# Mutating a nanobody against a DUF2007 protein

The target is a DUF2007 domain-containing protein from Alphaproteobacteria.

Target sequence: MKELMRSNDAVLISFVDALLKEAQIPHFVADQHMSILDGSIGALPRRIMVESDEIEKARRLMRDSDLGHELSTGS

Starting nanobody, numbered sequentially along the chain: EVQLVESGGGLVQPGRSLTLSCAASGSDLTFRIEGWYRQAPGKQRELVAAIADGITIYADSVKGRFTISRDNAKNSIYLQMNSLRPEDTALYYCARVARSYGARSYWGQGTQVTVSS

The two are predicted to dock like this:
Amino acid sequence: MKELMRSNDAVLISFVDALLKEAQIPHFVADQHMSILDGSIGALPRRIMVESDEIEKARRLMRDSDLGHELSTGS
Amino acid sequence: EVQLVESGGGLVQPGRSLTLSCAASGSDLTFRIEGWYRQAPGKQRELVAAIADGITIYADSVKGRFTISRDNAKNSIYLQMNSLRPEDTALYYCARVARSYGARSYWGQGTQVTVSS
């Protein structure tokens, strides 16, 4: 698993989660239990983790959705 | 300040349709992700539909029945809900993310949709 992105923004996380599900890209949202309690979390960003052999596919999908600037690894 | 105002909710019978609206006012902000969320009593809030730069996504439970759209001139988004079912009963929220980095998400206060005989 590699980190695709991290964010404190619940809307952004839920959108990317749904986008990856639609594309059938295996992934996992880490730390979501800490972020959902009231919809506002400041201390612990959620992370979206993608299988290493799918990570470039996921990155391309995010760039095509105008979300390339959200990627954790500089692109 | 940006204010999001939902409208269009109500009580309807199963199989009927409703159109939800979400208007943004008080700012010239542009948004990169816009969507509809819903929360039924005792359940977690879930994404129903979202739109970003011409890309649309839907929850599996609403595919083929709900359609999200955006009117750029009015800076508004809509949710057309057809073939409504009792399990669609929830408080529906509009949420929008501004394009500037570090910008906050904006949420409306919600509009109730109740599908019942």

Every gain, loss or tie described here, like every structure, is computed rather than measured.

## Alanine 52 to valine, tyrosine 101 to glutamine

What happens when the binder's CDR2 and CDR3 loops change together?

Prediction: The variant scores far below the starting design, which remains the working design. Ala52 lies against target Phe15 and Tyr101 against target His69, but the variant cannot be placed reliably. Valine may crowd Phe15, or the tyrosine ring may be missed.

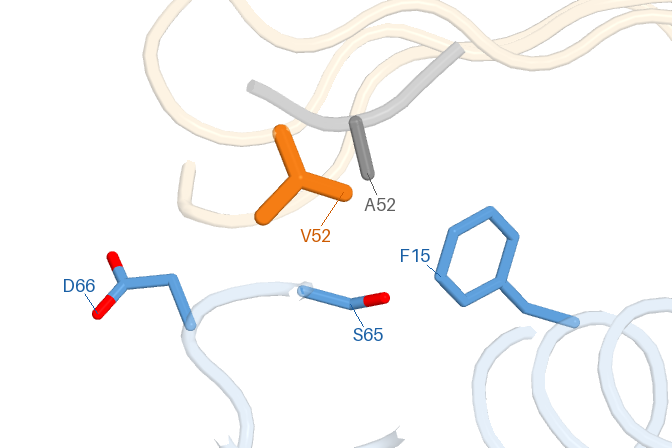
Alanine 52 to valine near target Phe15, Ser65 and Asp66, with the old side chain gray, the new orange and target residues blue. Each close-up shows one of several predicted models, with close polar atoms joined by dashes; only those that persist from model to model count as bonds in the text.

## Isoleucine 57 to leucine

Does moving a side-chain branch in CDR2 matter?

Prediction: Leucine outperforms isoleucine in silico and enters the working design. It keeps the contacts with Phe15, Ala18 and Leu19 on a target helix and also reaches Glu22. That fit may outweigh the loss of binder Arg99's salt bridge to target Asp66.

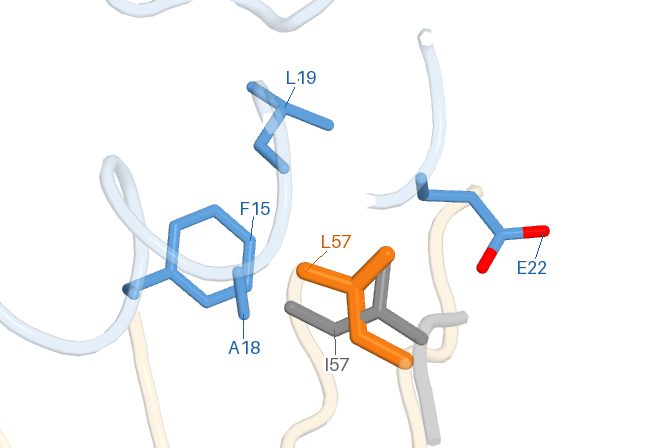
Isoleucine 57 to leucine beside target Phe15, Ala18, Leu19 and Glu22.

## Arginine 104 to methionine

What does removing this CDR3 charge do?

Prediction: The score hardly moves, and Arg104 stays. Both side chains only graze target Asp9, so the charge probably contributes little.

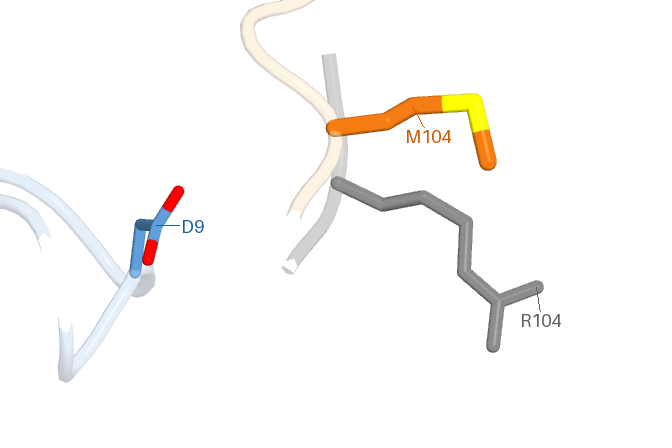
Arginine 104 to methionine near target Asp9.

## Leucine 57 to tyrosine, serine 105 to asparagine

How do larger polar residues fare in CDR2 and CDR3?

Prediction: The pair is predicted to diminish binding sharply and is dropped. In the working design, Leu57 meets the target helix, while Ser105 hydrogen-bonds to target Asp9 and touches Val11. No dependable complex emerges for the variant, and either mutation could be responsible.

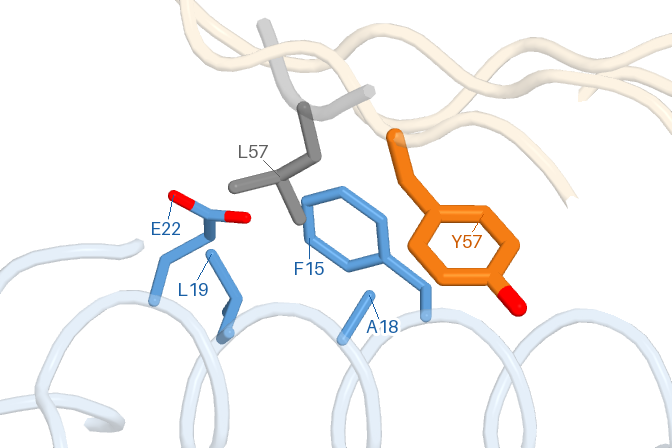
Leucine 57 to tyrosine beside target Phe15, Ala18, Leu19 and Glu22.

## Leucine 57 to tryptophan

What about a large ring at 57 alone?

Prediction: Tryptophan scores far below leucine, which is retained. Its binding arrangement is uncertain, but the double ring may be too bulky for leucine's place against target Phe15, Ala18 and Leu19.

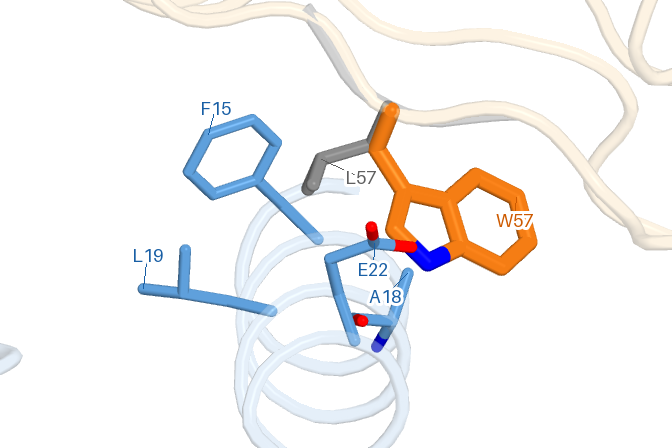
Leucine 57 to tryptophan, overlaid on the earlier design's pose, with target Phe15, Ala18, Leu19 and Glu22.

## Valine 97 to tyrosine

And a large ring in CDR3?

Prediction: This mutation is predicted to boost binding and is carried forward. Valine touches only target Val11, whereas tyrosine spans Asp9, Val11 and Leu12 and hydrogen-bonds to Glu70. A ring with a polar tip plausibly suits this partly hydrophobic, partly acidic patch. Binder Arg32 also switches its salt bridge from target Glu70 to Asp66.

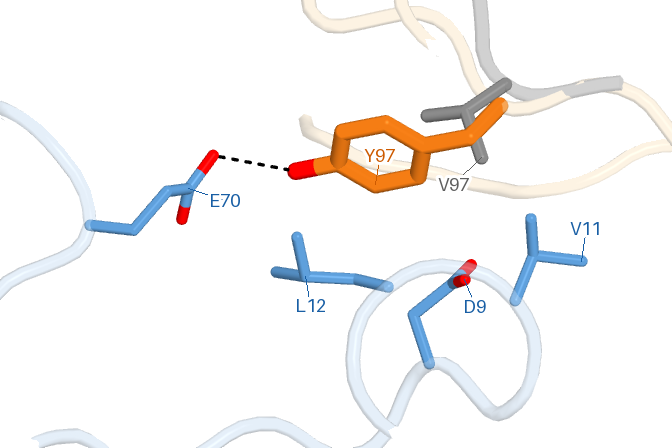
Valine 97 to tyrosine among target Asp9, Val11, Leu12 and Glu70.

## Arginine 99 to threonine

What follows when this CDR3 residue becomes short and neutral?

Prediction: The variant ties with the working design, which keeps Arg99. Arginine hydrogen-bonds to target His69 and forms a salt bridge with Glu70, while threonine merely brushes Glu70. The contacts do not explain why the loss costs so little.

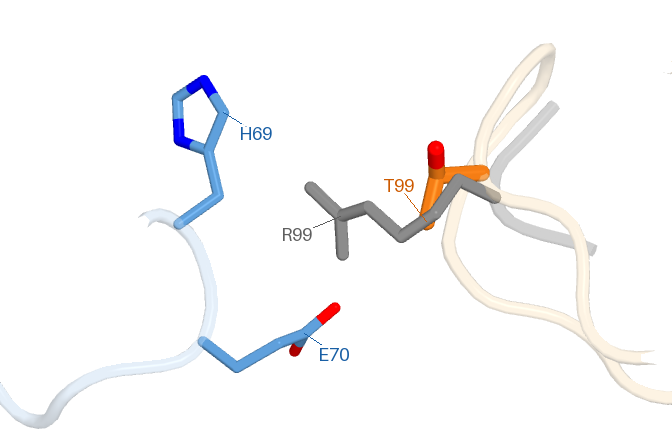
Arginine 99 to threonine near target His69 and Glu70.

## Alanine 103 to serine

Does an extra hydroxyl in CDR3 register?

Prediction: Computed binding is essentially unchanged, so Ala103 remains. Alanine has no lasting contact, and serine only skims target Asp9 and Glu70, apparently too lightly to matter.

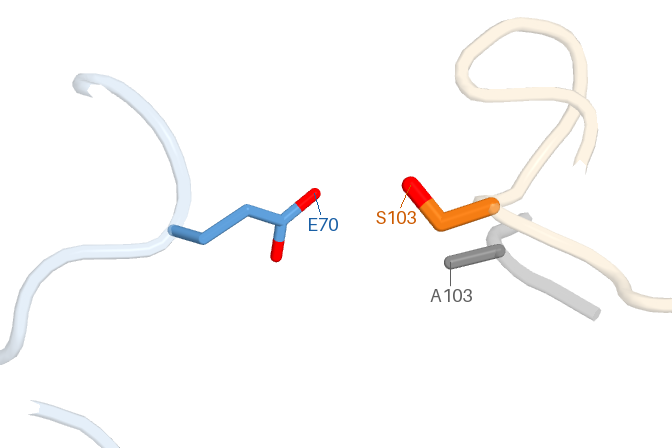
Alanine 103 to serine near target Glu70.

## Isoleucine 55 to arginine

What does a positive charge do in CDR2?

Prediction: Arginine scores about level with isoleucine and is not adopted. It trades contact with target Ser65 for packing against Leu19 and a salt bridge to Glu22. The lost contact and the cost of drawing charges out of water may offset these gains.

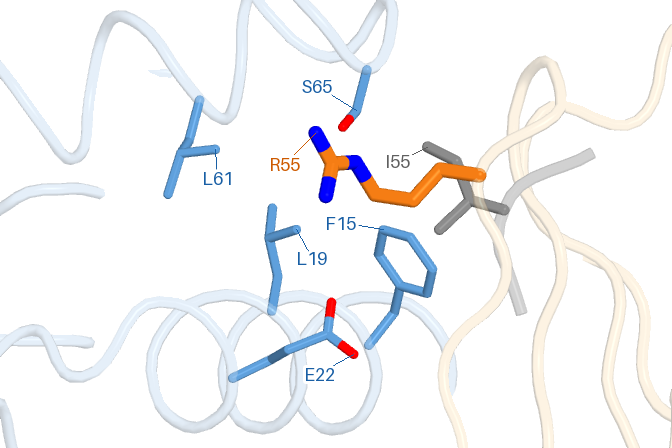
Isoleucine 55 to arginine with target Leu19, Glu22 and Ser65.

## Arginine 32 to serine

How does the design respond to shortening this CDR1 residue?

Prediction: The effect is roughly neutral, and Arg32 stays. Arginine forms a salt bridge with target Asp66 and hydrogen-bonds to its backbone, whereas serine holds no consistent contact. Water may readily replace those bonds.

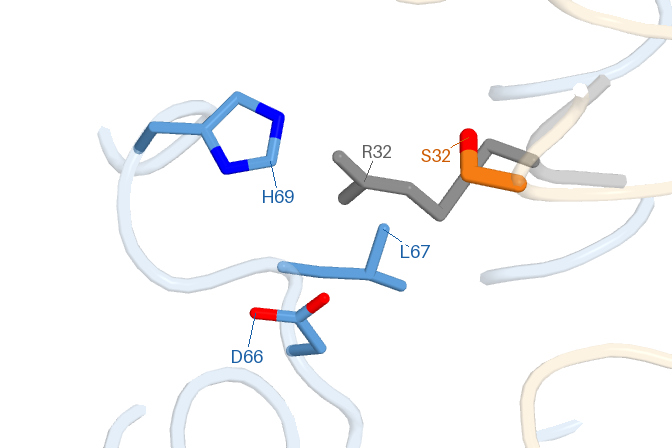
Arginine 32 to serine near target Asp66, Leu67 and His69.

## Aspartate 53 to histidine

What if CDR2 gives up an acid?

Prediction: Histidine scores above aspartate and joins the working design. Asp53 sits near another negative charge, Asp66 in a target loop. The largely neutral histidine instead rests against target Ser65 and Asp66, probably relieving repulsion while adding packing.

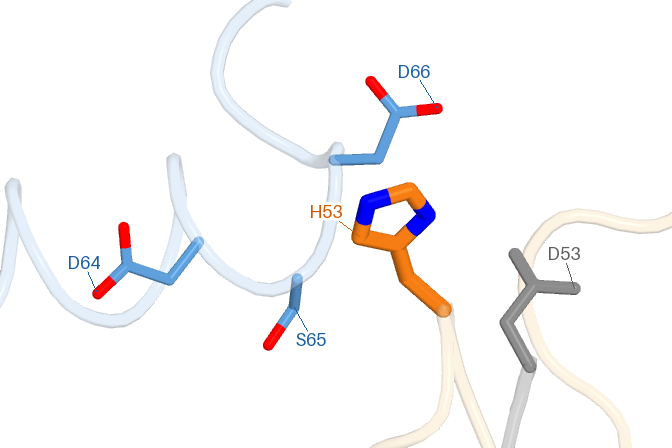
Aspartate 53 to histidine beside target Asp64, Ser65 and Asp66.

## Tyrosine 97 to aspartate

What if CDR3 acquires an acid?

Prediction: The variant underperforms in silico, so Tyr97 is kept. Aspartate still touches target Val11 but loses Leu12 and Glu70, and brings its negative charge close to Asp9. Repulsion and lost packing likely both contribute.

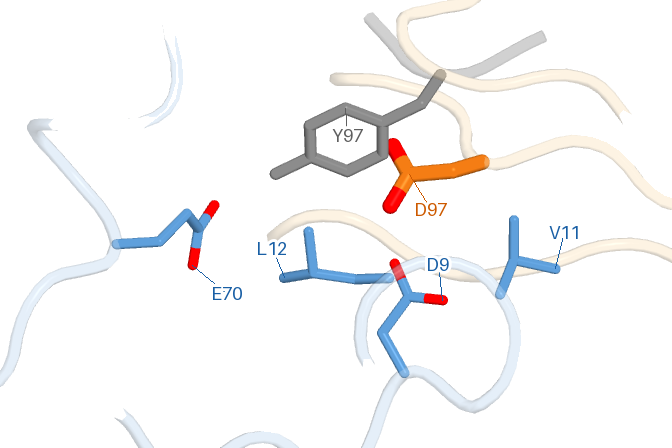
Tyrosine 97 to aspartate among target Asp9, Val11, Leu12 and Glu70.

## Isoleucine 33 to valine, leucine 57 to isoleucine

How does a trim in CDR1 combine with a reversion in CDR2?

Prediction: Together they outperform the working design in silico, and both carry forward. Val33 keeps target Val11, Phe15 and Leu67 but releases Leu12, while Ile57 gives up target Glu22. Elsewhere, binder Arg99 regains packing against target His69, and binder Arg32 loses its hydrogen bond to the target backbone. These shifts offer no clear explanation, and neither mutation can be credited alone.

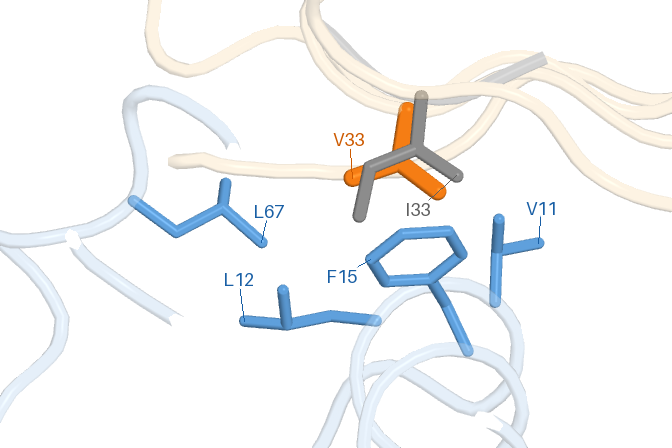
Isoleucine 33 to valine among target Val11, Leu12, Phe15 and Leu67.

## Histidine 53 to serine, isoleucine 57 to histidine

What comes of two polar replacements in CDR2?

Prediction: They are predicted to diminish binding, and neither is kept. Ser53 retains target Ser65 but loses Asp66. His57 touches target Ala18 and hydrogen-bonds to Glu22, yet leaves Phe15 and Leu19. One new bond seemingly cannot repay the combined loss of packing.

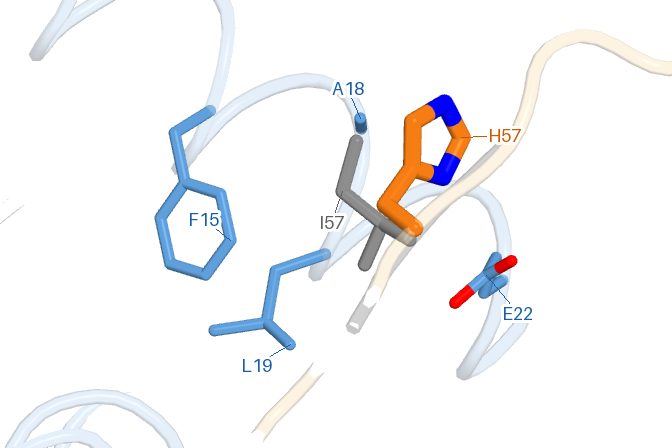
Isoleucine 57 to histidine beside target Phe15, Ala18, Leu19 and Glu22.

## Histidine 53 to arginine, serine 105 to tyrosine

How do longer side chains fare at these CDR2 and CDR3 sites?

Prediction: The variant scores far below the working design and is set aside. It yields no trustworthy structure, leaving the cause open. Tyrosine may not fit where Ser105 meets target Asp9 and Val11, or arginine may disturb the packing against target Ser65 and Asp66.

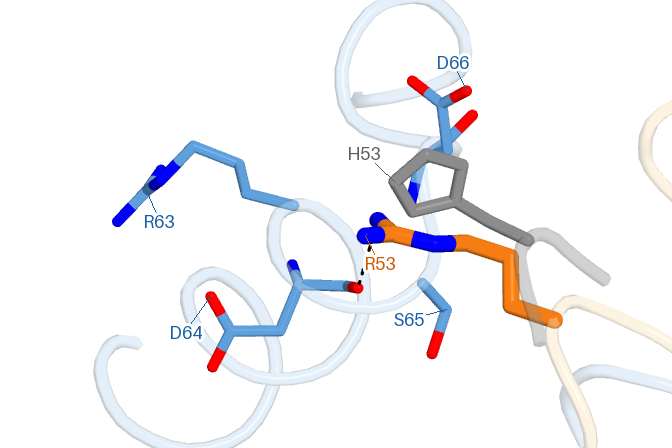
Histidine 53 to arginine near target Arg63, Asp64, Ser65 and Asp66.

## Isoleucine 57 to phenylalanine

Does a purely hydrophobic ring suit this CDR2 position?

Prediction: Phenylalanine underperforms in silico, leaving Ile57 in place. It keeps target Ala18 but loses Phe15 and Leu19, and binder Leu47 parts from target Ser14. Shape appears to matter here as well as hydrophobicity.

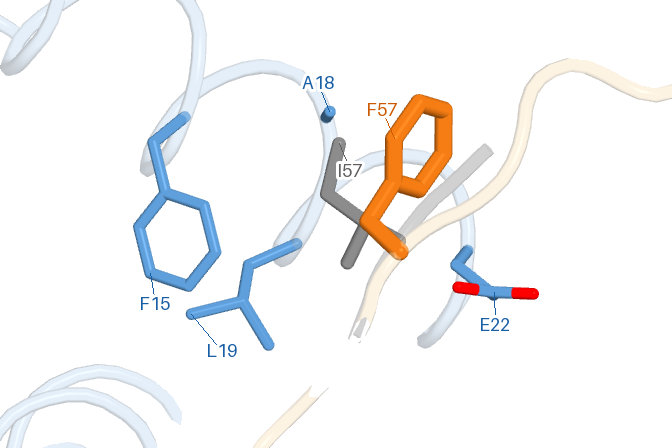
Isoleucine 57 to phenylalanine beside target Phe15, Ala18, Leu19 and Glu22.

## Tyrosine 97 to serine

What happens when this CDR3 residue has a hydroxyl but no ring?

Prediction: Serine is predicted to diminish binding greatly, so tyrosine stays. Serine hydrogen-bonds to target Asp9 and touches Val11 but no longer reaches Leu12 or Glu70, and binder Val33 loses target Leu67. Since valine and aspartate also trail tyrosine, its reach seems important.

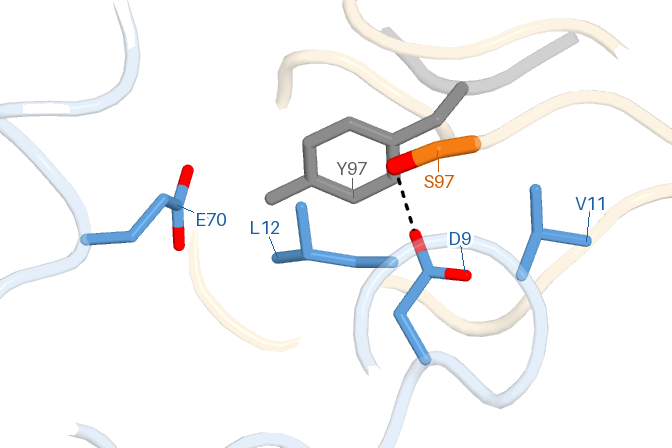
Tyrosine 97 to serine among target Asp9, Val11, Leu12 and Glu70.

## Threonine 56 to glutamate, isoleucine 57 to leucine

What if leucine returns to CDR2 with an acidic neighbor?

Prediction: The pair scores on a par with the working design and is not adopted. Leu57 again adds target Glu22 to its contacts, while Glu56 loses threonine's faint touch on that residue. The two effects may be small or may cancel.

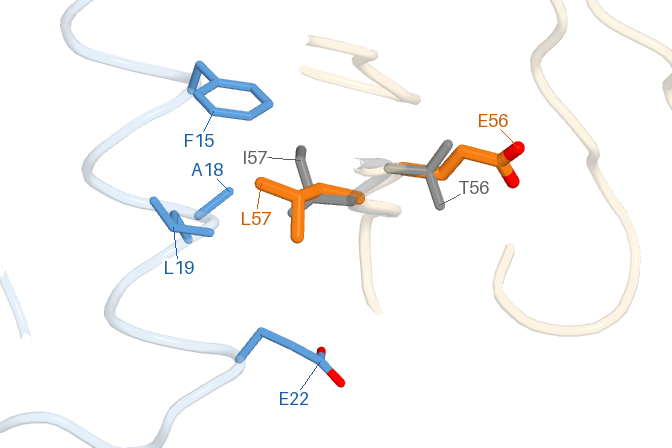
Threonine 56 to glutamate and isoleucine 57 to leucine near target Phe15, Ala18, Leu19 and Glu22.

## What does this target want from a binder?

The best design overall carries isoleucine 33 to valine, aspartate 53 to histidine and valine 97 to tyrosine. It scores far above the start, and its interface is predicted with moderate confidence.

Final sequence: EVQLVESGGGLVQPGRSLTLSCAASGSDLTFRVEGWYRQAPGKQRELVAAIAHGITIYADSVKGRFTISRDNAKNSIYLQMNSLRPEDTALYYCARYARSYGARSYWGQGTQVTVSS

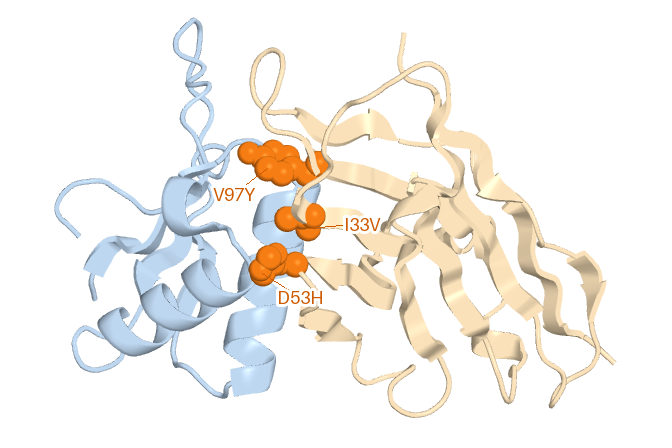
The final complex, with the target pale blue, the binder pale orange and side chains that differ from the start as orange spheres.

The predictions favor hydrophobic cover for target Val11 and Phe15. Binder Val33 touches both, Tyr37 and Trp107 meet Val11, and Ala50, Ala52 and Ile57 surround Phe15. They also favor isoleucine or leucine at binder position 57, tyrosine at 97 to span the target from Asp9 to Glu70, and histidine over aspartate at 53. Keeping Ala52 and Ser105 small looks prudent, though both are varied only in paired mutations.

The predictions disfavor rings at 57, short side chains at 97, and acids beside target Asp9 or Asp66. Adding or removing a salt bridge at binder position 32, 55 or 99 changes little, which suggests that well-fitted packing counts for more on this surface than any one charge pair.